Designing a minibinder against an RND transporter

How can a small helical protein grip a surface that mixes oily methionines and valines, exposed backbone and positively charged side chains? That is the problem posed by this site on an RND transporter from Pseudomonadota. All structures and binding changes here come from computer prediction, not laboratory experiments.

Target sequence: MKAINTTLQAAILAAAFLAGAPAMADHDGHGQQAMSVVADTADGEIKKVDKPSGKLTIKHGELKNLGMGAMTMVFRVKDAAMLDKVKAGDKVRFTVENANGAMTVTAIEVAK

Starting binder, 68 residues: SSEDEEIFIEIVESLLRYLQRIYRMVQRFRRRPPSPAEIRHLRFMIQNLFNFIYELYEEYREIRRRRN

Computed backbone of the complex, before any changes:
Amino acid sequence: MKAINTTLQAAILAAAFLAGAPAMADHDGHGQQAMSVVADTADGEIKKVDKPSGKLTIKHGELKNLGMGAMTMVFRVKDAAMLDKVKAGDKVRFTVENANGAMTVTAIEVAK
Amino acid sequence: SSEDEEIFIEIVESLLRYLQRIYRMVQRFRRRPPSPAEIRHLRFMIQNLFNFIYELYEEYREIRRRRN
Repeated sequence: MKAINTTLQAAILAAAFLAGAPAMADHDGHGQQAMSVVADTADGEIKKVDKPSGKLTIKHGELKNLGMGAMTMVFRVKDAAMLDKVKAGDKVRFTVENANGAMTVTAIEVAK
Repeated sequence: SSEDEEIFIEIVESLLRYLQRIYRMVQRFRRRPPSPAEIRHLRFMIQNLFNFIYELYEEYREIRRRRN
């Protein structure tokens, strides 16, 4: 357990250093903020719906634009009403936006 | 519950595969310097890693809370 915690702490510190130093300007950023949103669409299976937290856990196919292979991930939803459209076990097709690492589902529909 | 723990394990396995992908990319840069596009892609992957770890930790805390 200590080895896992140490690895996670090191990864967080490294990620914060690489991600934060040059691009952490929160104001205008000299017009740089507009180019950090990437969107993609995939098929997946709902593993878990967390309505109080506004989250979905989805086992999804490849997200090529995001550089992600098939995986199981937690996503936030743009509109809480999306959580009422799906349940664990549903096959879905969904659109996700990535803004500086934050993953948000912007569209979702149940498929068979 | 055991279902929540199984889902958590799936997320951990996904994180490990994602980390392996970053590691392989970095190892390739030892053979030749990365292009600016490759540096931007690595930075993007690191940003995604931070979010991934944060969400995984939140799921762990939820599992621990429910055990009480």

Each design edits the baseline, the best binder so far, and is compared with it. Target residues are identified as such; all others belong to the binder, which meets the target through two helices.

1. Would D4M+E10L+E59D be expected to bind less well than the baseline? Yes, much weaker binding is predicted. On the first helix, M4 loses the salt bridge to target K48, and L10 loses the one to target K47. On the second, the shorter D59 still pairs with target K48 but no longer reaches target K55 or V74. These lysines probably need acidic partners with enough reach.

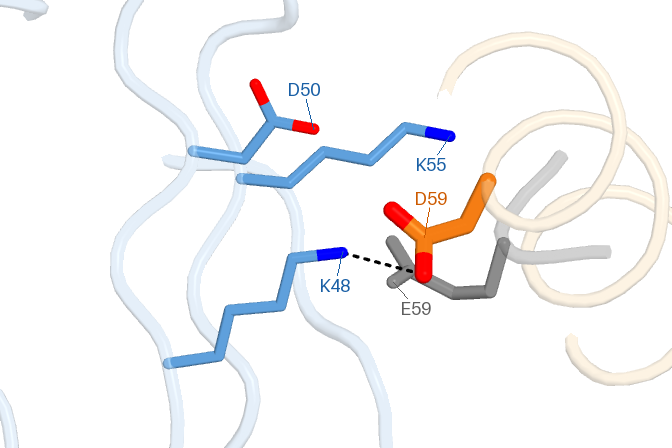
E59D near target K48, D50 and K55, with the old binder overlaid on the new pose, the old side chain gray, the new one orange and target residues blue. These views use one predicted model apiece and draw its polar contacts as dashes; the text follows the consensus of the predictions, so the two can differ.

2. Weaker or stronger: the binder with Y18L+N48T? Weaker, by prediction. Y18, on the first helix, lies against target M68 and M71, whereas leucine only grazes M68. T48, on the second, keeps the hydrogen bond to target N98 but loses target M103. The smaller side chains seem to cover the methionines less well.

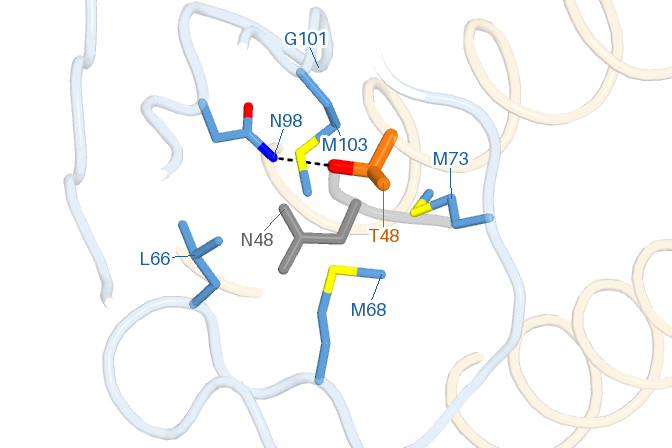
N48T among target M68, N98 and M103.

3. How does predicted binding shift, if at all, with R17L+E55D? It shifts far downward. R17 only brushes target A70 and M71, and leucine makes no lasting contact. D55 keeps glutamate's contact with target V74 and its salt bridge to target R76. Elsewhere, D4 loses target K48 and N48 loses target M103, but the contacts at the edited positions do not explain so large a drop.

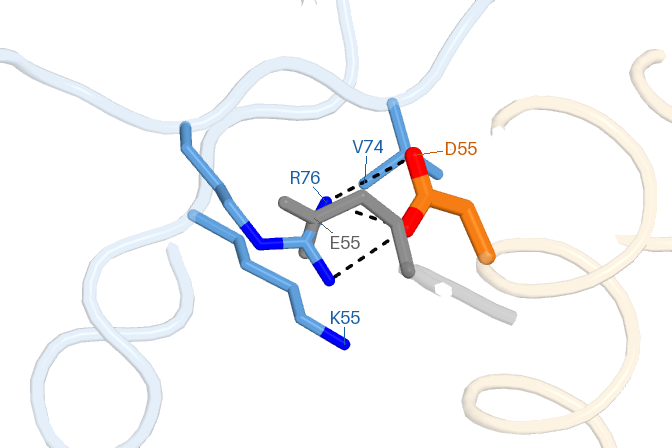
E55D beside target K55, V74 and R76.

4. If I7N+I11F+E55A went into the binder, would the modelled complex be more or less stable? Much less stable. In the baseline, I7 leans on target K47, I11 on target T57 and T72, and E55 pairs with target R76. The variant cannot be placed reliably, so its contacts are unknown. Alanine cannot form a salt bridge, and asparagine is a poor match for a lysine's hydrocarbon stem, so either might contribute, as might the bulk of F11.

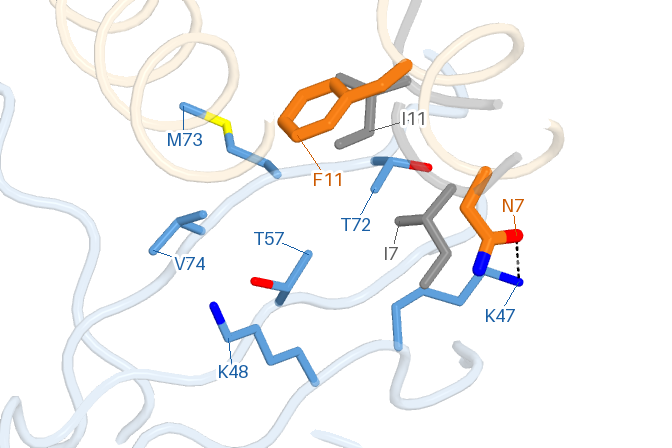
I11F and I7N near target K47, T57, T72 and V74.

5. Does I11R+Y18Q+N51D sacrifice predicted binding strength? Yes, a great deal. R11 trades target T57 for V74, bringing a charge to an uncharged stretch of strand. Q18 hydrogen-bonds to the backbone of target G67 but leaves target M68, while D51 loses asparagine's bond to the backbone of target G101. The binder settles differently, plausibly because polar groups replace nonpolar surface.

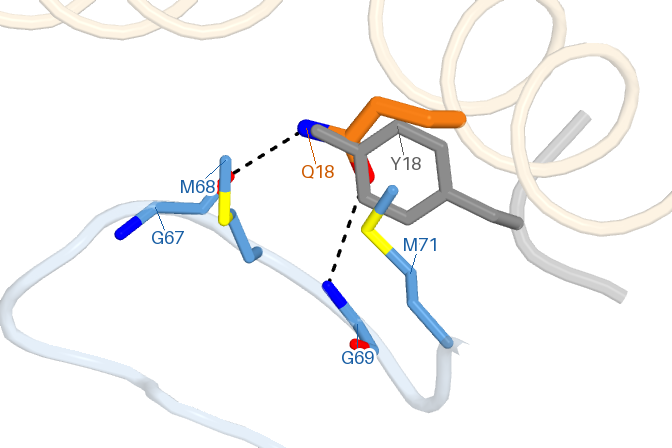
Y18Q beside target G67, M68 and M71.

6. What is the expected affinity change for E10I+F44Y+Y54E? A large decrease. I10 still touches target T72 but forfeits the hydrogen bond to it and the salt bridge to target K47. Y44, on the second helix, gains a hydrogen bond to target N98 and loses target V38. Position 54 goes from skimming target R76 to no regular contact. The binder moves, and the new bond apparently cannot offset the losses.

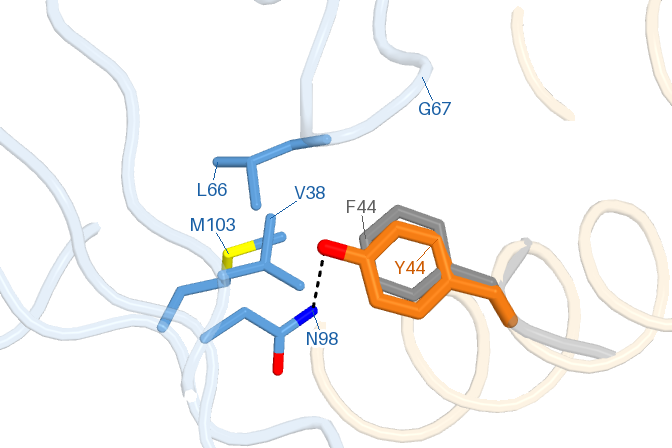
F44Y near target V38, L66 and N98, with the old binder overlaid on the new pose.

7. Would R21H+R43L+E59S be expected to bind less well than the baseline? Yes, weaker binding is predicted. H21 loses arginine's hydrogen bond to the backbone of target G67, and L43 gives up a faint contact with target P22. Short, neutral S59 cannot pair with target K48 or K55. The lost polar links are the likeliest cause.

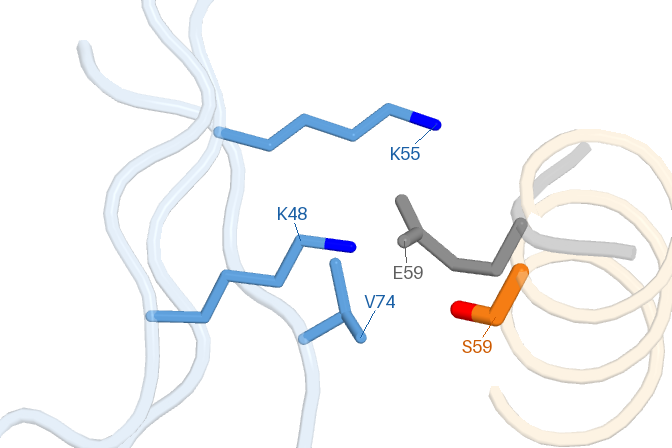
E59S facing target K48, K55 and V74.

8. Weaker or stronger: the binder with I11F+F44L+F52W? Much weaker, in the model. F11 moves from target T57 and T72 to M73 and V74, and L44 loses target L66. W52 leaves target M71, adds target M68 and M103, and bonds to the backbone of target V74. Meanwhile, E10 loses its salt bridge and N51 its backbone bond, suggesting that the larger rings disturb neighboring interactions.

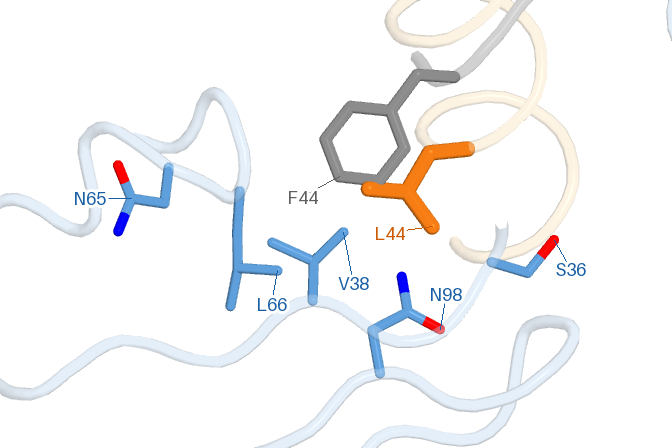
F44L near target V38, L66 and N98.

9. How does predicted binding shift, if at all, with R21K+N48A+E59L? It shifts sharply downward. K21 preserves the bond to the backbone of target G67. However, A48 gives up the hydrogen bond to target N98 and close contact with target M68 and M103, and L59 cannot pair with the target's lysines. The binder repositions, perhaps because its second helix has lost this support.

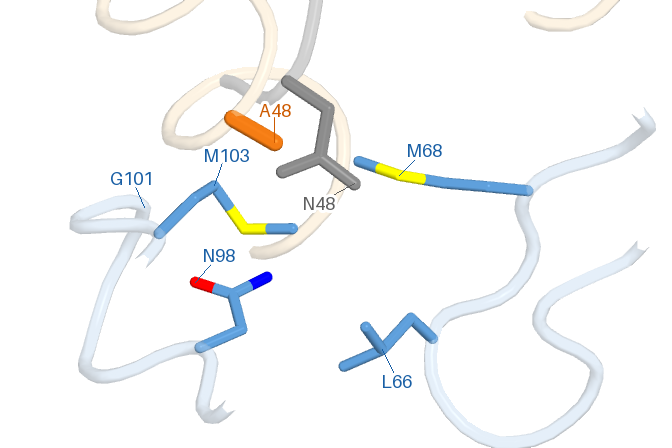
N48A among target M68, N98 and M103.

10. If I11L+H41K+F44M went into the binder, would the modelled complex be more or less stable? More stable. L11 keeps target T72 and exchanges target T57 for M73 and V74. M44 keeps target V38 and L66 while releasing N98, and K41 lightly touches target K64 as well as G67. Nearby, M45 meets target G67 and N48 bonds to the backbone of target L66. Adaptable nonpolar side chains may seat the helices better, though no edit can be credited alone. This design becomes the baseline.

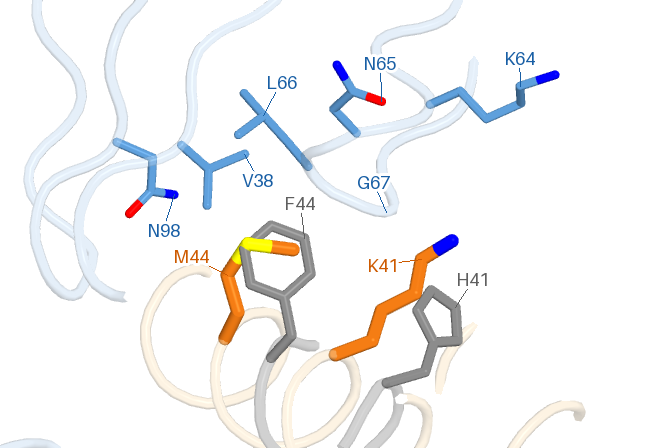
F44M and H41K near target V38, K64, L66 and G67.

11. Does D4E+K41R sacrifice predicted binding strength? No, strength is roughly preserved. E4 only brushes target K48, where aspartate forms a salt bridge, while R41 turns a light touch into a hydrogen bond with the backbone of target K64. The changes may cancel, or both may matter little. The baseline stays.

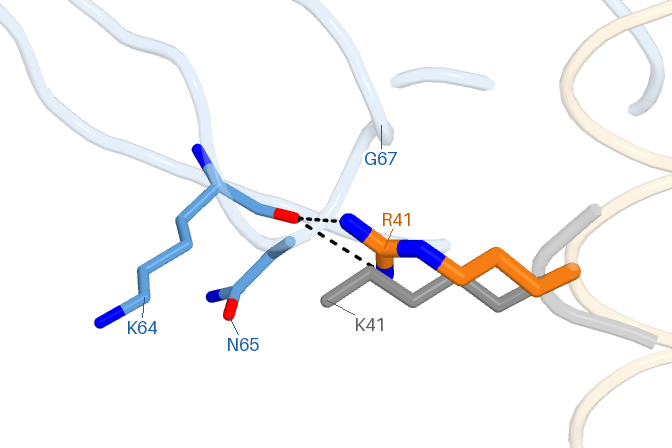
K41R beside target K64, N65 and G67.

12. What is the expected affinity change for L11K+Y18L+F52M? A steep decrease. K11 keeps target T72 but loses target M73 and V74, and both L18 and M52 lose target M71. The binder slips into another position. Removing aromatic rings and adding a charge probably leaves this nonpolar patch poorly covered.

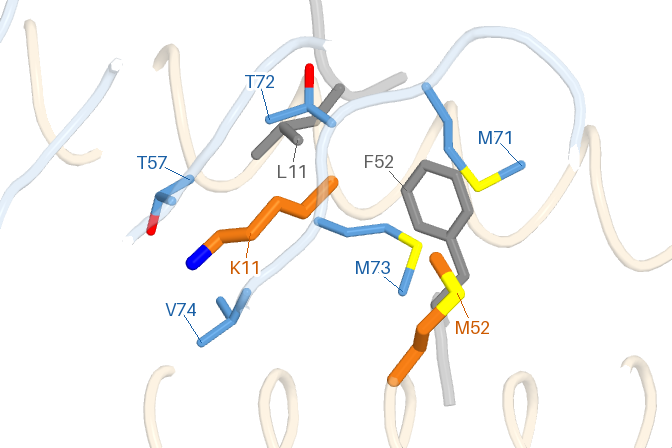
L11K and F52M near target M71, T72, M73 and V74.

13. Would Y18F+N48I be expected to bind less well than the baseline? No, better binding is predicted. F18 holds target M68 and M71 without tyrosine's hydroxyl. I48 surrenders hydrogen bonds to target N98 and the backbone of target L66, but rests against target N98 and M103, and K41 now bonds to the backbone of target K64. Nonpolar surface seems to suit this methionine-rich region, although the edits' shares are unknown. Both are carried into the new baseline.

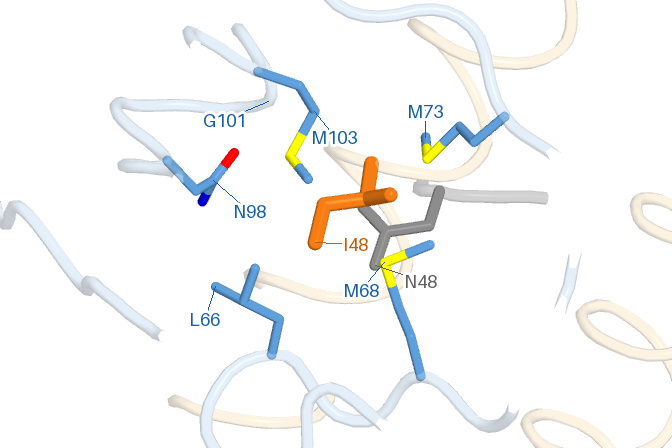
N48I among target L66, N98 and M103.

14. Weaker or stronger: the binder with L11Y+R17Y+N51T? Much weaker, by prediction. Y11 touches target T72, M73 and V74, just as leucine does. Y17 loses arginine's marginal contacts, and T51 bonds to the backbone of target G101, which N51 merely touches. The binder is displaced, possibly by the bulk at position 11, but the contacts offer little explanation.

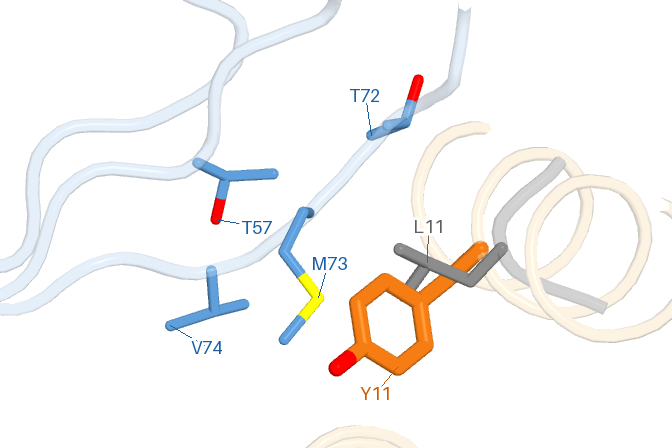
L11Y beside target T72, M73 and V74.

15. How does predicted binding shift, if at all, with F18K+I48V? It falls a long way. K18 keeps target M71 but loses M68, and V48 exchanges target N98 for M68 and M73. As the binder moves, R21 and K41 lose their bonds to the target's backbone. A charge beside methionines is a plausible culprit, though the smaller valine may share responsibility.

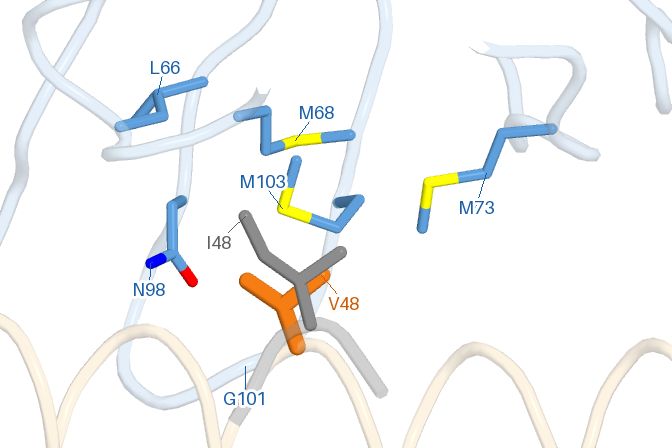
I48V among target M68, M73, N98 and M103.

16. If E10D+S14V went into the binder, would the modelled complex be more or less stable? Far less stable. The shorter D10 no longer reaches target K47. V14, on the first helix, still touches target M71 but lacks serine's hydroxyl for bonding to the backbone of target T72. The binder changes position and F18 leaves both its methionines, suggesting that these polar links help align the helix.

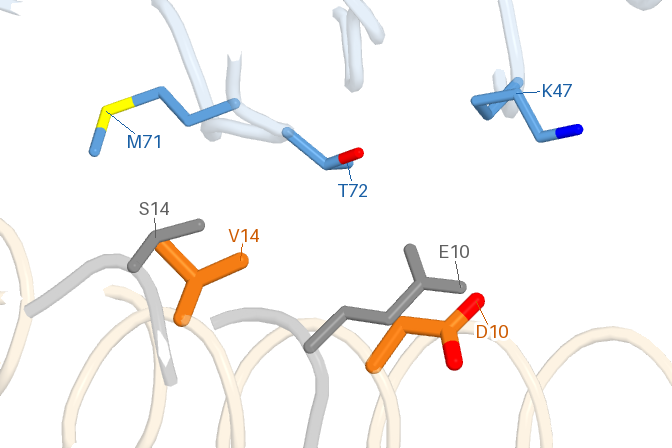
S14V and E10D near target K47, M71 and T72.

The best binder overall is design 13, which carries I11L+Y18F+H41K+F44M+N48I. It is predicted to bind far better than the starting binder, with a confidently modelled interface.

Final sequence: SSEDEEIFIELVESLLRFLQRIYRMVQRFRRRPPSPAEIRKLRMMIQILFNFIYELYEEYREIRRRRN

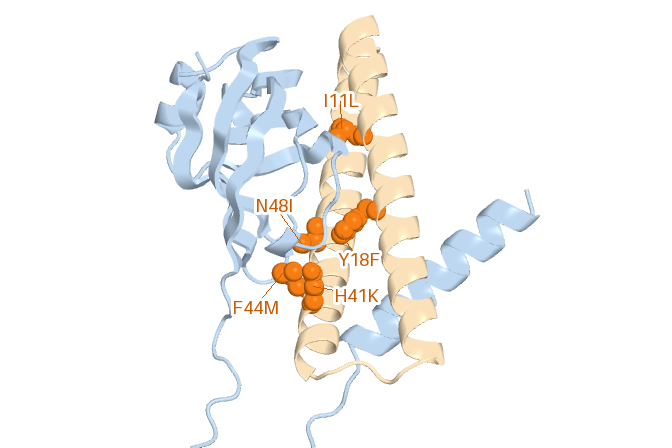
The whole final complex, with the target pale blue, the binder pale orange and side chains that differ from the start as orange spheres.

What does this target want from a binder? Because the edits come in groups, preferences at single positions are inferences. The predictions favor a nonpolar center: leucine at 11 against target T72, M73 and V74, phenylalanine at 18 and 52 against the target's methionines, methionine at 44 against target V38 and L66, and isoleucine at 48 against target M103. Around it, they favor glutamates at 10, 55 and 59 for target K47, R76, K48 and K55, with S14, R21 and a basic residue at 41 bonding to the target's backbone. They argue against shortening or neutralizing those glutamates, placing rings or charges at 11, removing the ring at 18, or shrinking the side chain at 48.